# Redesigning a Minibinder for a Bacterial Terminase

The target is a terminase from Bacteria, shown here as a sequence that may be one domain of the protein.

Target sequence: MRSNEIFSRMSAGRAESFLTELRQEAPPVARMALAAAANAFKLRPQYLKKQPRAKQAEWMRKALARSTMVTTAEQILAEYFLDHQKDLLVEWLDCAGIAHQDGVLEEATPECPEPAKLRAAVKQFRGGENPERRGLLLAAFAAQSAVSWPDLEELLPESE

Starting binder sequence: MEEFIDKVEKEYGKNSARIRFIVREIRKAMKEGSKEAEFLERYLFRTLKIIYQNMLNASEFEDD

This is the structural model for those sequences.
């Protein structure tokens, strides 16, 4: 599953709550996501900014869900977790035994853990607080172009 | 190509771990020089260009 498909599978409610998270936790990332939406649909920034949050989130989701937006969708998710949710990312990487420095992978293409170890790491990580955010982090990690772990995709809800 | 990489790193590298990571990997691929490294280098350079444009677009999008 590629990063744009994460957005295509989001419910309207999850997209709205995600945009709210971005605005509160990562304003620069929120601006990037909304700018991408404005550009994708040729919307004036002032028009998009005046819309209710639910409509803004719908435009964001539809834009980032496009197959041509894979790199941009990946950037939105990566910037959010690397720069604005670093402690949570580090928790995941430590659970999975992936070598990193403050959330930045030491190897661009890390090896997938053995299936039993991977399953245990996902179960442990998913059991923490903020299950929706943790689920999004796992989906974003699995969808990264440099991380191609079919075994992880099978463990995720709604994974293909 | 190196001039663009240096520019992006100078402008955004302190505030984006993802940009630092991509720049690191481009430079590793340039140093290695194998066929696999040339492919990765081109892919990551294209990715960096897209990321840079997204950063530019975001800087023009005012927040509330």
């Amino acid at each position: 599953m590629r990063s744009n498909e994460i957005f295509s599978r989001m419910s309207a409610g999850r997209a709205e709550s995600f945009l709210t998270e971005l605005r509160q936790e990562a304003p620069p990332v929120a601006r990037m996501a909304l700018a991408a939406a404005a550009n994708a649909f040729k919307l004036r920034p002032q028009y998009l900014k005046k819309q209710p949050r639910a409509k803004q989130a719908e435009w964001m989701r539809k834009a980032l869900a496009r197959s041509t937006m894979v790199t941009t969708a990946e950037q939105i998710l990566a910037e959010y977790f690397l720069d604005h949710q670093k402690d949570l990312l580090v928790e995941w990487l430590d659970c999975a035994g992936i070598a990193h420095q403050d959330g930045v992978l030491e190897e661009a293409t890390p090896e997938c853990p053995e299936p039993a170890k991977l399953r245990a790491a996902v179960k442990q990580f998913r059991g923490g607080e903020n299950p929706e955010r943790r689920g999004l982090l796992l989906a974003a990690f699995a969808a990264q172009s440099a991380v191609s772990w079919p075994d992880l995709e099978e463990l995720l809800p709604e994974s293909e | 190509m190196e001039e663009f990489i240096d520019k992006v790193e100078k402008e955004y590298g302190k505030n984006s771990a993802r940009i630092r990571f991509i720049v690191r990997e481009i430079r590793k691929a340039m140093k290695e020089g194998s066929k696999e490294a040339e492919f990765l280098e081109r892919y990551l350079f294209r990715t960096l260009k897209i990321i840079y444009q997204n950063m530019l677009n975001a800087s023009e999008f005012e927040d509330d």

All structures and effects described here were computed from models of the interface; none was measured by experiment.

## Arg18→Glu, Phe21→Tyr, Tyr43→Phe and Ile51→Leu

Against the parent sequence, here the starting binder, the combination of Arg18→Glu, Phe21→Tyr, Tyr43→Phe and Ile51→Leu was predicted to be far worse. In the binder's second helix, Arg18 had formed a salt bridge with the target's Glu74 and lain against Gln75 and Ala78; Glu18 rested on the target's Glu79 instead. Phe21 had packed on the target's Val104, Leu105 and Ala108, but Tyr21 only grazed Val104 and Ala108. In the third helix, Phe43 lost the hydrogen bond Tyr43 had made to the target's Ser145, while Leu51 stayed on Gln75. The binder's unchanged Glu25 also came away from Ala108. Placing one negative charge beside another at position 18 probably contributed, though the four substitutions were not separated. The parent sequence stayed as it was.

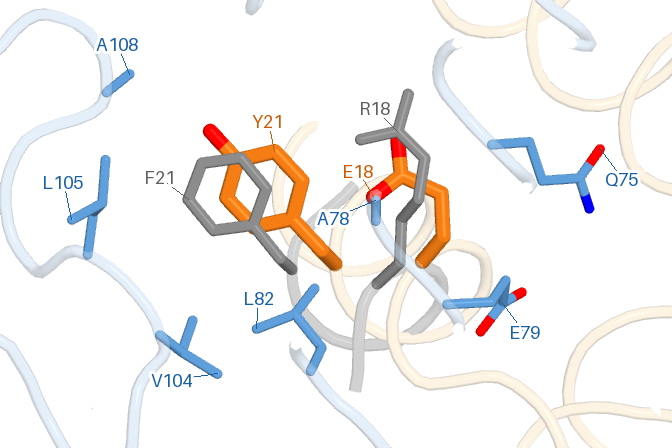
Arg18→Glu and Phe21→Tyr near the target's Gln75, Ala78, Glu79, Leu82, Val104, Leu105 and Ala108, with old side chains gray, new ones orange and target residues blue. The close-ups each come from a single predicted structure, whose polar contacts are dashed; some don't hold up in repeat predictions, and the text doesn't count them.

## Ile50→Asn and Ala58→Asp

With Ile50→Asn and Ala58→Asp, the binder's predicted hold on the target became much looser. Both residues sit in the third helix. Ile50 had packed on the target's Thr71, and Ala58 on Arg31 and Met32. With Asn50 and Asp58 in place, the model no longer settled on a reliable arrangement, so no new contacts can be described. A likely reason is that polar and charged groups were poor replacements for two nonpolar side chains at the interface. The pair was set aside.

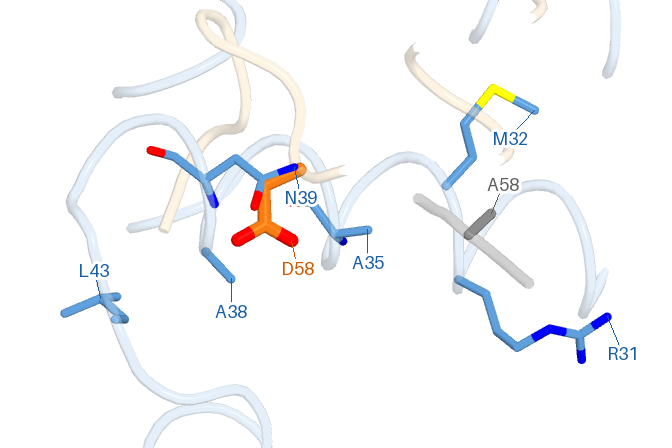
Ala58→Asp, laid onto the earlier design's pose, near the target's Arg31, Met32, Ala35, Ala38, Asn39 and Leu43.

## Ala17→Ser

The substitution Ala17→Ser appeared to help, according to the prediction. Residue 17 lies in the binder's second helix, where Ala17 packed on the target's Leu82 while its backbone hydrogen-bonded to Asp83. Ser17 kept both contacts and added a side-chain hydrogen bond to Asp83. Serine is barely larger than alanine but carries a hydroxyl, and that extra polar contact probably accounts for the gain. Since nothing else changed, the improvement belongs to this substitution, and Ser17 entered the parent sequence.

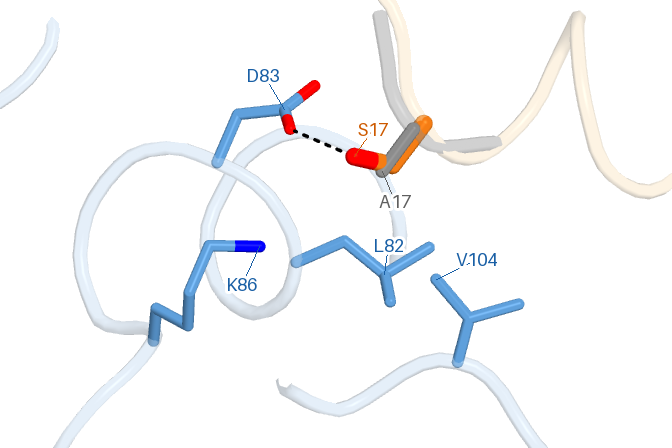
Ala17→Ser near the target's Leu82, Asp83, Lys86 and Val104.

## Met55→Asp and Glu62→Arg

Compared with the new parent sequence, Met55→Asp plus Glu62→Arg was predicted to be worse. Both positions are in the third helix. Met55 had packed on the target's Met32; Asp55 instead lay close to Glu79, a residue of like charge. Glu62 had only brushed the target's Arg31 and Lys49, whereas Arg62 packed on Arg31. Repulsion between like charges is a reasonable explanation, although the two changes were never tested apart. Neither was kept.

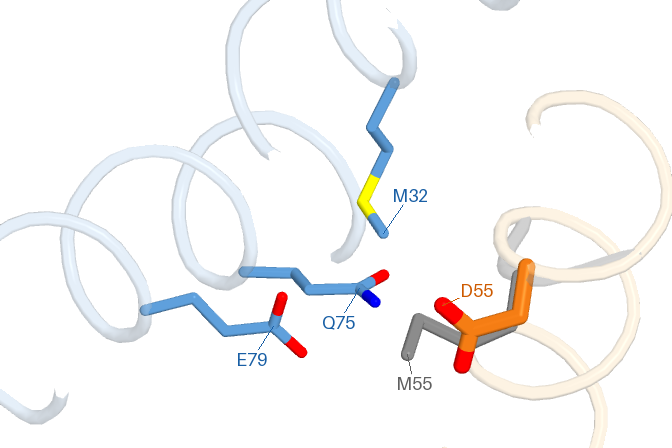
Met55→Asp near the target's Met32, Gln75 and Glu79.

## Ala58→Gly

Ala58→Gly, made alone, was predicted to loosen the binder's hold on the target severely. Ala58, in the third helix, had packed on the target's Met32. Once glycine replaced it, the modelled complex lost its dependable pose. Glycine makes helices more flexible, which may be why removing a single methyl group had so large an effect. The parent sequence retained Ala58.

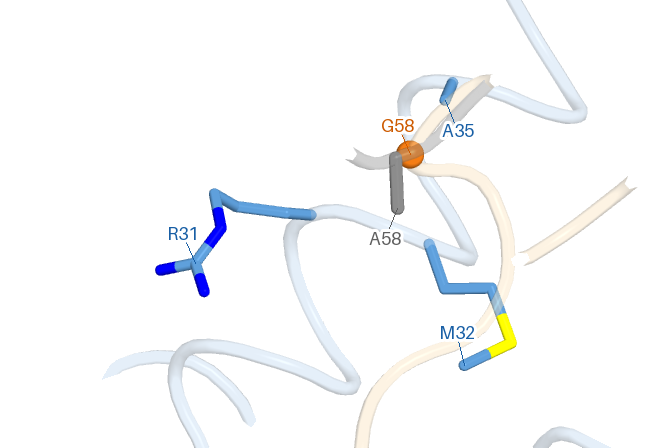
Ala58→Gly, laid onto the earlier design's pose, near the target's Arg31, Met32 and Ala35.

## Ser16→Ala, Glu25→Pro, Ile51→Arg and Asn57→His

Together, Ser16→Ala, Glu25→Pro, Ile51→Arg and Asn57→His appeared to hurt badly in the prediction. Ser16, in the loop before the second helix, had hydrogen-bonded to the target's Glu79. Glu25 in that helix had packed on Ala108, and Ile51 in the third helix on Gln75, while Asn57 had merely skimmed Ala35 and Asn39. None of the four replacements could be placed with confidence. Proline fits poorly within a helix, so Pro25 is a plausible culprit, but the set does not isolate it. All four were dropped.

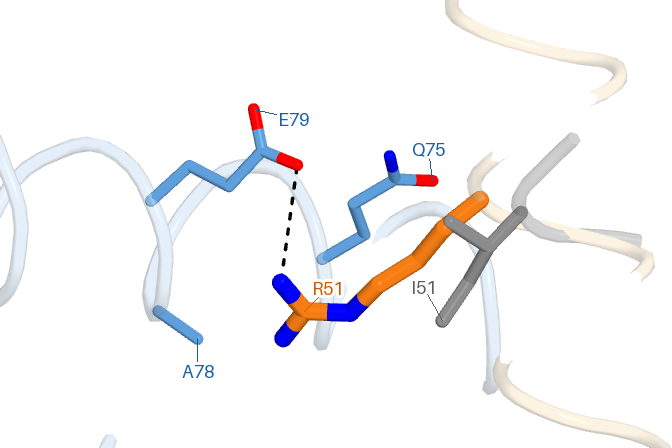
Ile51→Arg near the target's Gln75, Ala78 and Glu79.

## Ser17→His and Asn57→Lys

Relative to the parent sequence, Ser17→His with Asn57→Lys was predicted to be far worse. In the second helix, His17 preserved Ser17's packing on the target's Leu82 and both hydrogen bonds to Asp83, and it also reached Val104. In the third helix, Lys57 packed on Asn39, where Asn57 had made only marginal contact. The one listed loss was the packing of the binder's Arg18 on Glu74. These contacts do not explain so large a decline. Ser17 and Asn57 remained.

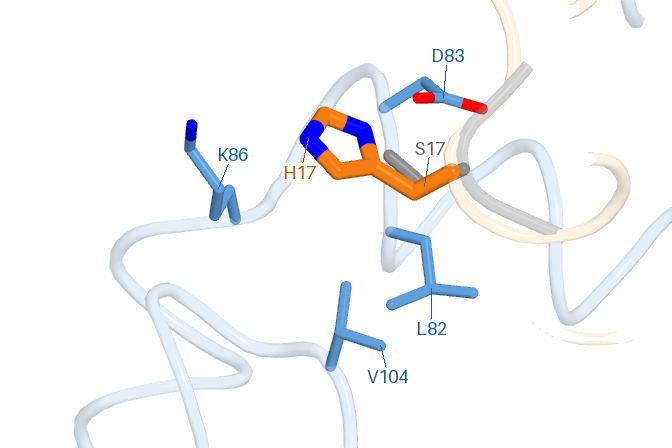
Ser17→His near the target's Leu82, Asp83, Lys86 and Val104.

## Arg18→Phe and Ile51→Ala

The pair Arg18→Phe and Ile51→Ala gave the binder a tighter predicted hold on the target. In the second helix, Arg18 gave up its salt bridge with the target's Glu74, and Phe18 packed on Gln75, Ala78 and Glu79. In the third helix, the smaller Ala51 only touched the edge of Gln75, which Ile51 had packed against. Nearby, the binder's Arg24 gained a hydrogen bond to the backbone of Glu106 and Thr47 packed on Thr71, while Met55 left Met32. Nonpolar contact by the ring may have made up for the lost salt bridge, but the credit cannot be divided between the two substitutions. Both were carried forward.

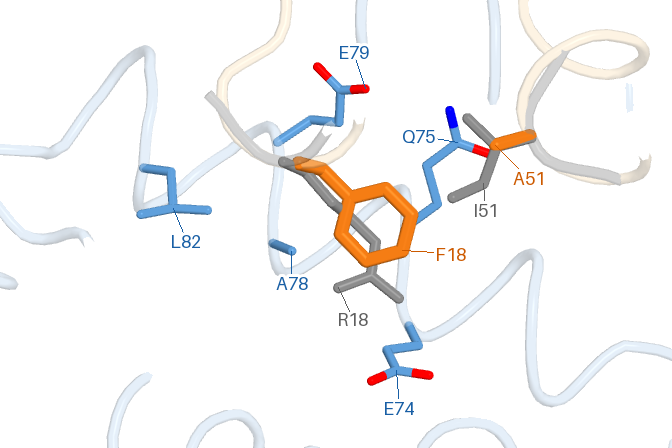
Arg18→Phe and Ile51→Ala near the target's Glu74, Gln75, Ala78, Glu79 and Leu82.

## Asn15→Lys, Lys28→Arg, Ile50→Val and Asp64→Ser

The four substitutions Asn15→Lys, Lys28→Arg, Ile50→Val and Asp64→Ser appeared to help in the prediction. At the end of the first helix, Lys15 touched the target's Asp83 only lightly, much as Asn15 had touched Glu79 and Asp83. In the second helix, Arg28 made a hydrogen bond to the backbone of Glu106, which Lys28 had barely met; the binder's Arg24 lost its own bond there. In the third helix, Val50 kept Ile50's packing on Thr71. In the closing loop, Asp64 had no steady contact, but Ser64 packed on Pro45 and its backbone hydrogen-bonded to Gln46 and Lys49. The new polar contacts at 28 and 64 probably mattered, though no single change can claim the gain. All four joined the parent sequence.

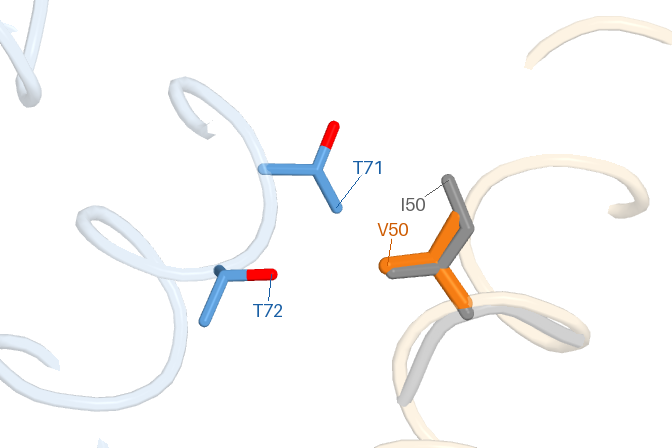
Ile50→Val near the target's Thr71 and Thr72.

## Lys15→Arg, Asn54→Ile, Met55→Phe and Phe61→Tyr

Set against this parent sequence, Lys15→Arg, Asn54→Ile, Met55→Phe and Phe61→Tyr were jointly predicted to be worse. Arg15 in the first helix still only grazed the target's Asp83. The other three lie in the third helix. Ile54 kept contact with Met32, Thr72 and Gln75 but lost Asn54's hydrogen bonds to Thr72 and Gln75. Phe55 packed on Met32, and Tyr61 held most of Phe61's contacts except Leu48. Isoleucine's side chain cannot hydrogen-bond, a likely part of the cost within this mixed set. The parent sequence was unchanged.

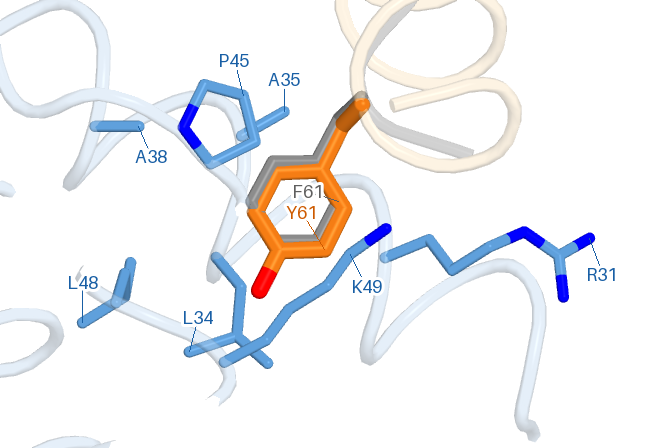
Phe61→Tyr near the target's Arg31, Leu34, Ala35, Ala38, Pro45, Leu48 and Lys49.

## Asn57→Ser

Asn57→Ser left the predicted hold on the target neither clearly tighter nor looser. Near the end of the third helix, Asn57 made only light contact with the target's Ala35 and Asn39, and Ser57 did the same. One small polar residue had replaced another at the margin of the interface, which fits the lack of effect. Asn57 was retained.

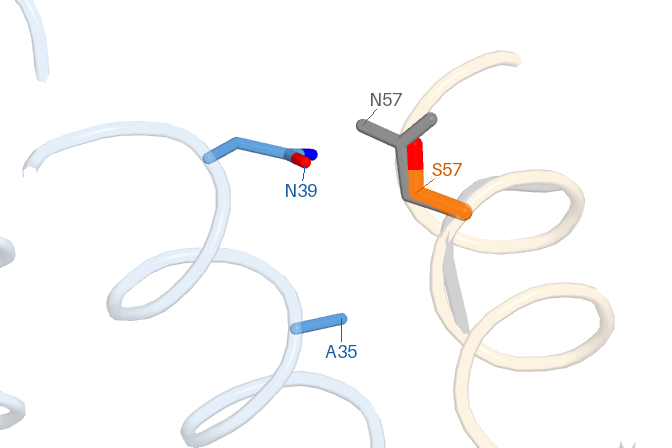
Asn57→Ser near the target's Ala35 and Asn39.

## Phe18→Tyr, Thr47→Ala, Asn54→Met and Phe61→Met

The combination Phe18→Tyr, Thr47→Ala, Asn54→Met and Phe61→Met appeared to hurt, by prediction. In the second helix, Tyr18 kept Phe18's contacts with the target's Gln75, Ala78 and Glu79 but not Glu74. In the third, Ala47 scarcely met Thr71, which Thr47 had packed on. Met54 gained contact with Ala36 yet lost Asn54's hydrogen bonds to Thr72 and Gln75. Met61 reached Arg31 but gave up Phe61's packing on Ala38 and Leu48. The missing hydrogen bonds at 54 offer one probable reason, not an isolated one. The group was rejected.

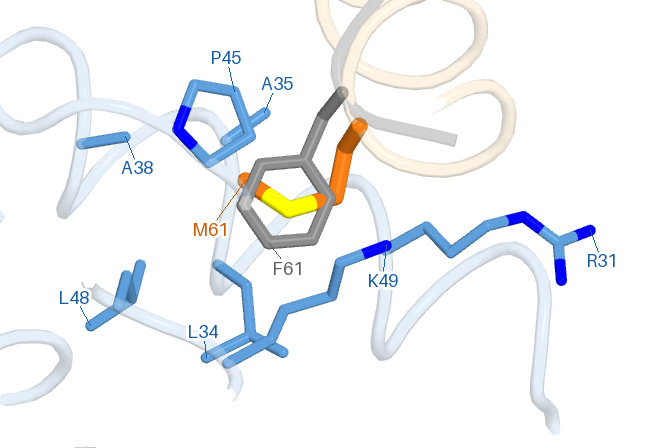
Phe61→Met near the target's Arg31, Leu34, Ala35, Ala38, Pro45, Leu48 and Lys49.

## Glu25→Lys, Arg28→Pro, Phe61→Leu and Ser64→Thr

Against the parent sequence, Glu25→Lys, Arg28→Pro, Phe61→Leu and Ser64→Thr were together predicted to be far worse. In the second helix, Lys25 lost contact with the target's Ala108, and Pro28 lost Arg28's hydrogen bond to the backbone of Glu106. In the third, Leu61 no longer touched Ala38 or Leu48, nor did its backbone bond to Lys49. In the loop, Thr64 kept its backbone bond to Gln46 but lost the one to Lys49 and its packing on Pro45. Proline's poor fit within a helix may explain much of this, though four changes were mixed. None was adopted.

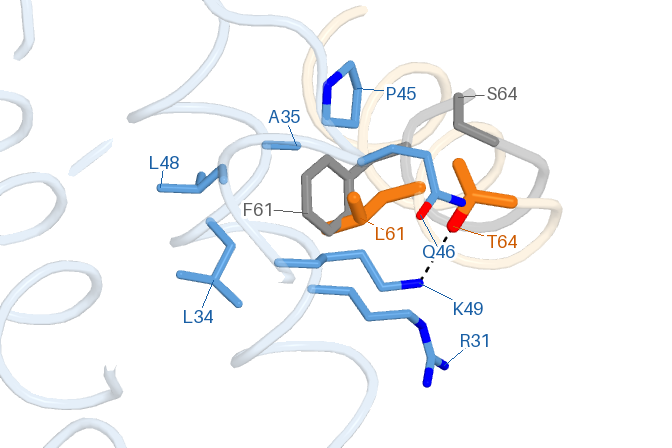
Phe61→Leu and Ser64→Thr near the target's Arg31, Leu34, Ala35, Pro45, Gln46, Leu48 and Lys49.

## Lys15→Tyr, Ser16→Arg, Phe18→Leu and Ala58→Pro

With Lys15→Tyr, Ser16→Arg, Phe18→Leu and Ala58→Pro, the predicted hold on the target was much looser. Lys15 had skirted the target's Asp83, Ser16 had hydrogen-bonded to Glu79, Phe18 had packed on Glu74, Gln75, Ala78 and Glu79, and Ala58 had packed on Met32. None of the new residues had a trustworthy position in the model. Proline within the third helix is a plausible cause, but the effect of Leu18 or the others cannot be read from this result. The parent sequence stood.

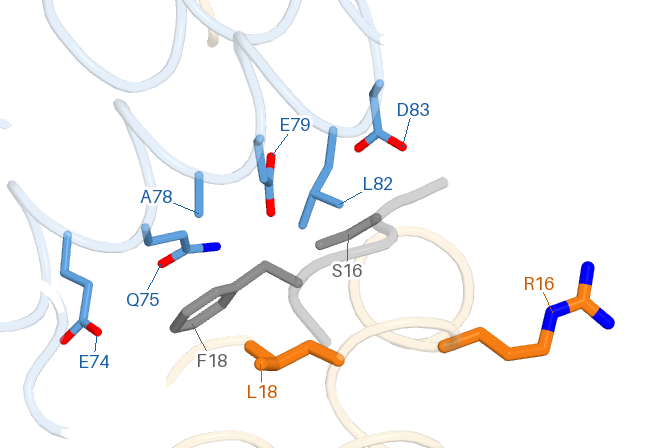
Phe18→Leu and Ser16→Arg, laid onto the earlier design's pose, near the target's Glu74, Gln75, Ala78, Glu79, Leu82 and Asp83.

## Phe18→Asn and Asn54→Leu

Phe18→Asn with Asn54→Leu appeared to do almost nothing overall, as predicted. In the second helix, Asn18 lost Phe18's contact with the target's Glu74 but kept Ala78 and Glu79, hydrogen-bonded to Gln75, and made a backbone hydrogen bond to Asp83. In the third, Leu54 packed on Met32, Gln75 and Ile76 without Asn54's hydrogen bonds to Thr72 and Gln75. The binder's Ser16 and Tyr43 also gained hydrogen bonds, to Asp83 and Glu74. New polar contacts may have balanced those lost at 54. The pair was not carried forward.

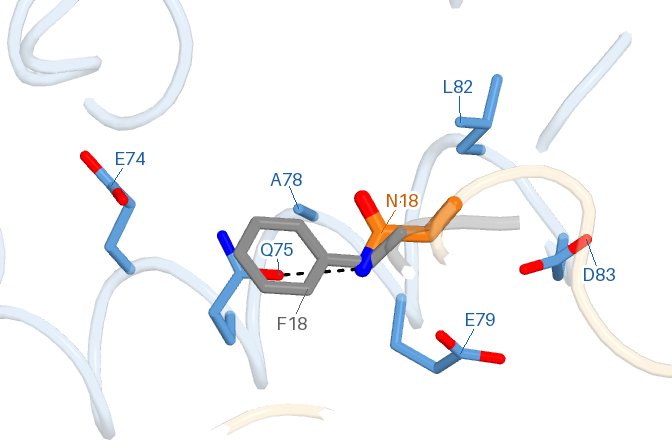
Phe18→Asn near the target's Glu74, Gln75, Ala78, Glu79, Leu82 and Asp83.

## Ser16→Pro and Phe21→Tyr

Compared with the parent sequence, Ser16→Pro plus Phe21→Tyr was predicted to be worse. In the loop, Pro16 packed on the target's Glu79 but lost Ser16's hydrogen bond to it. In the second helix, Phe21 had packed on Ala108, while Tyr21 made only faint contact with Val104, Leu105 and Ala108. Proline's side chain has no hydrogen-bonding group, which probably explains part of the loss. Both original residues stayed.

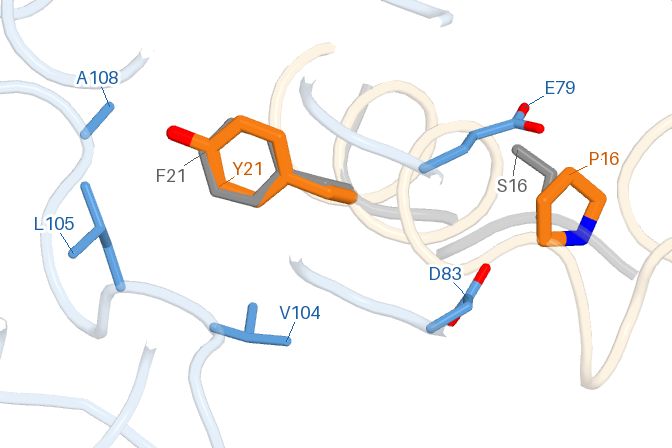
Phe21→Tyr and Ser16→Pro near the target's Glu79, Asp83, Val104, Leu105 and Ala108.

## Phe18→Met, Glu25→Leu, Asn57→Asp and Glu62→Asp

Phe18→Met, Glu25→Leu, Asn57→Asp and Glu62→Asp produced a looser predicted hold on the target. In the second helix, Met18 kept Gln75 and Ala78 but lost Phe18's contacts with Glu74 and Glu79; Leu25 still packed on Ala108. In the third, Asp57 gained a hydrogen bond to Asn39, while Asp62 packed on Arg31 without Glu62's salt bridge. Aspartate is shorter than glutamate, which may explain that missing bridge, but its share of the result is unknown. The set was discarded.

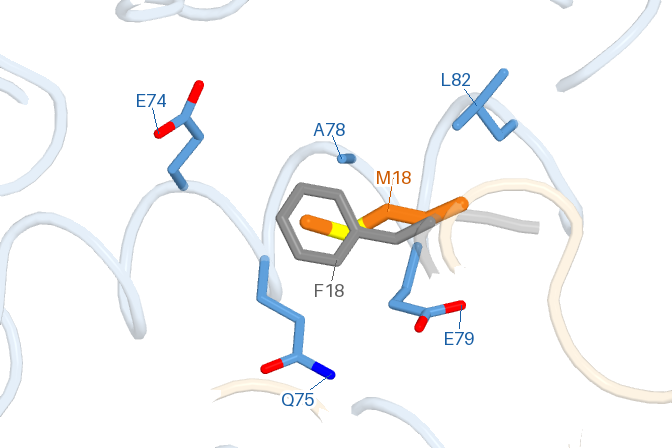
Phe18→Met near the target's Glu74, Gln75, Ala78, Glu79 and Leu82.

## Asn54→Tyr

Asn54→Tyr, a lone substitution in the third helix, appeared to hurt greatly in the prediction. Asn54 had packed on the target's Met32 and Thr72 and hydrogen-bonded to Thr72 and Gln75. Tyr54 packed on Ala35, Ala36 and Thr72 and bonded to Asn39 instead. Around it, the binder's Phe61 lost its backbone hydrogen bond to Lys49, Glu62 its salt bridge with Arg31, and Ser64 its packing on Pro45. Tyrosine's bulk probably disturbed these neighbors. Asn54 remained.

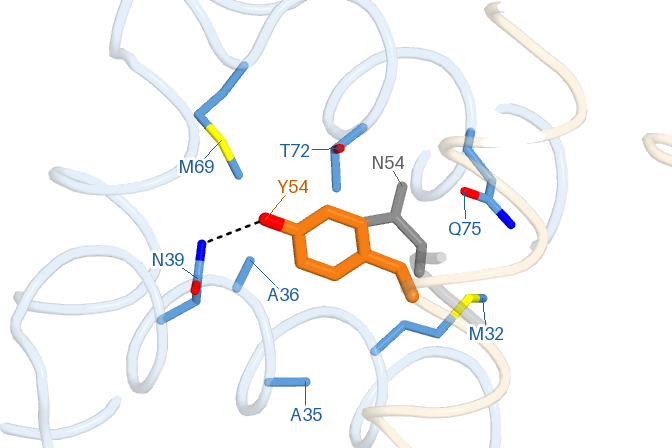
Asn54→Tyr near the target's Met32, Ala35, Ala36, Asn39, Met69, Thr72 and Gln75.

## The Final Design

The best design was the parent sequence as it stood after Asn15→Lys, Lys28→Arg, Ile50→Val and Asp64→Ser, which also carried Ala17→Ser, Arg18→Phe and Ile51→Ala. It was predicted to be far better than the starting binder.

Final binder sequence: MEEFIDKVEKEYGKKSSFIRFIVREIRRAMKEGSKEAEFLERYLFRTLKVAYQNMLNASEFEDS

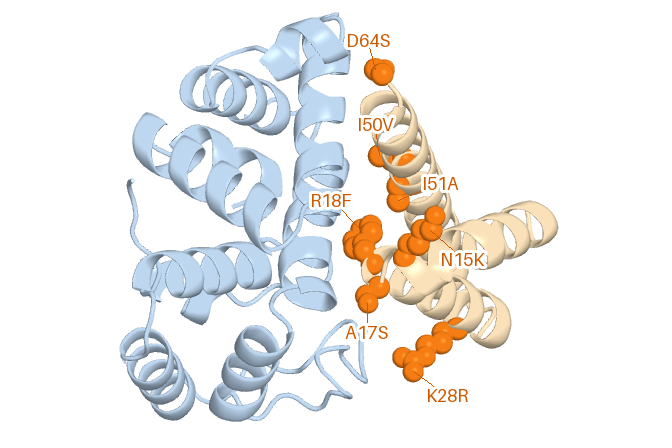
The whole final complex, with the target pale blue, the binder pale orange and the side chains that differ from the start as orange spheres.

## What This Target Wants from a Binder

The predictions favor a third helix that presents Asn54 to the target's Thr72 and Gln75. Tyrosine there was strongly unfavorable by itself; isoleucine and methionine appeared only in weaker groups, and leucine broke even beside Asn18. Position 58 favors alanine against Met32: glycine alone was severely unfavorable, and aspartate and proline fell in failing sets. Phe61 suits the largely nonpolar patch around Leu34, Ala35 and Pro45, though its replacements were never tested alone.

On the second helix, the clearest lesson is a small hydroxyl side chain at 17, beside Asp83. Position 18 accepts a neutral side chain, with phenylalanine in the best design and asparagine level in a pair; glutamate, near Glu79, is best avoided. Phe21 is favored over tyrosine, and Arg28 is a sound choice for reaching the backbone of Glu106, both with the doubt that comes from grouped changes.

At the edges, Glu62 suits Arg31 and Ser64 suits the stretch from Pro45 to Lys49, while position 57 tolerates serine. The predictions also advise against proline within the helices and added negative charge near Glu79, though neither was tested in isolation.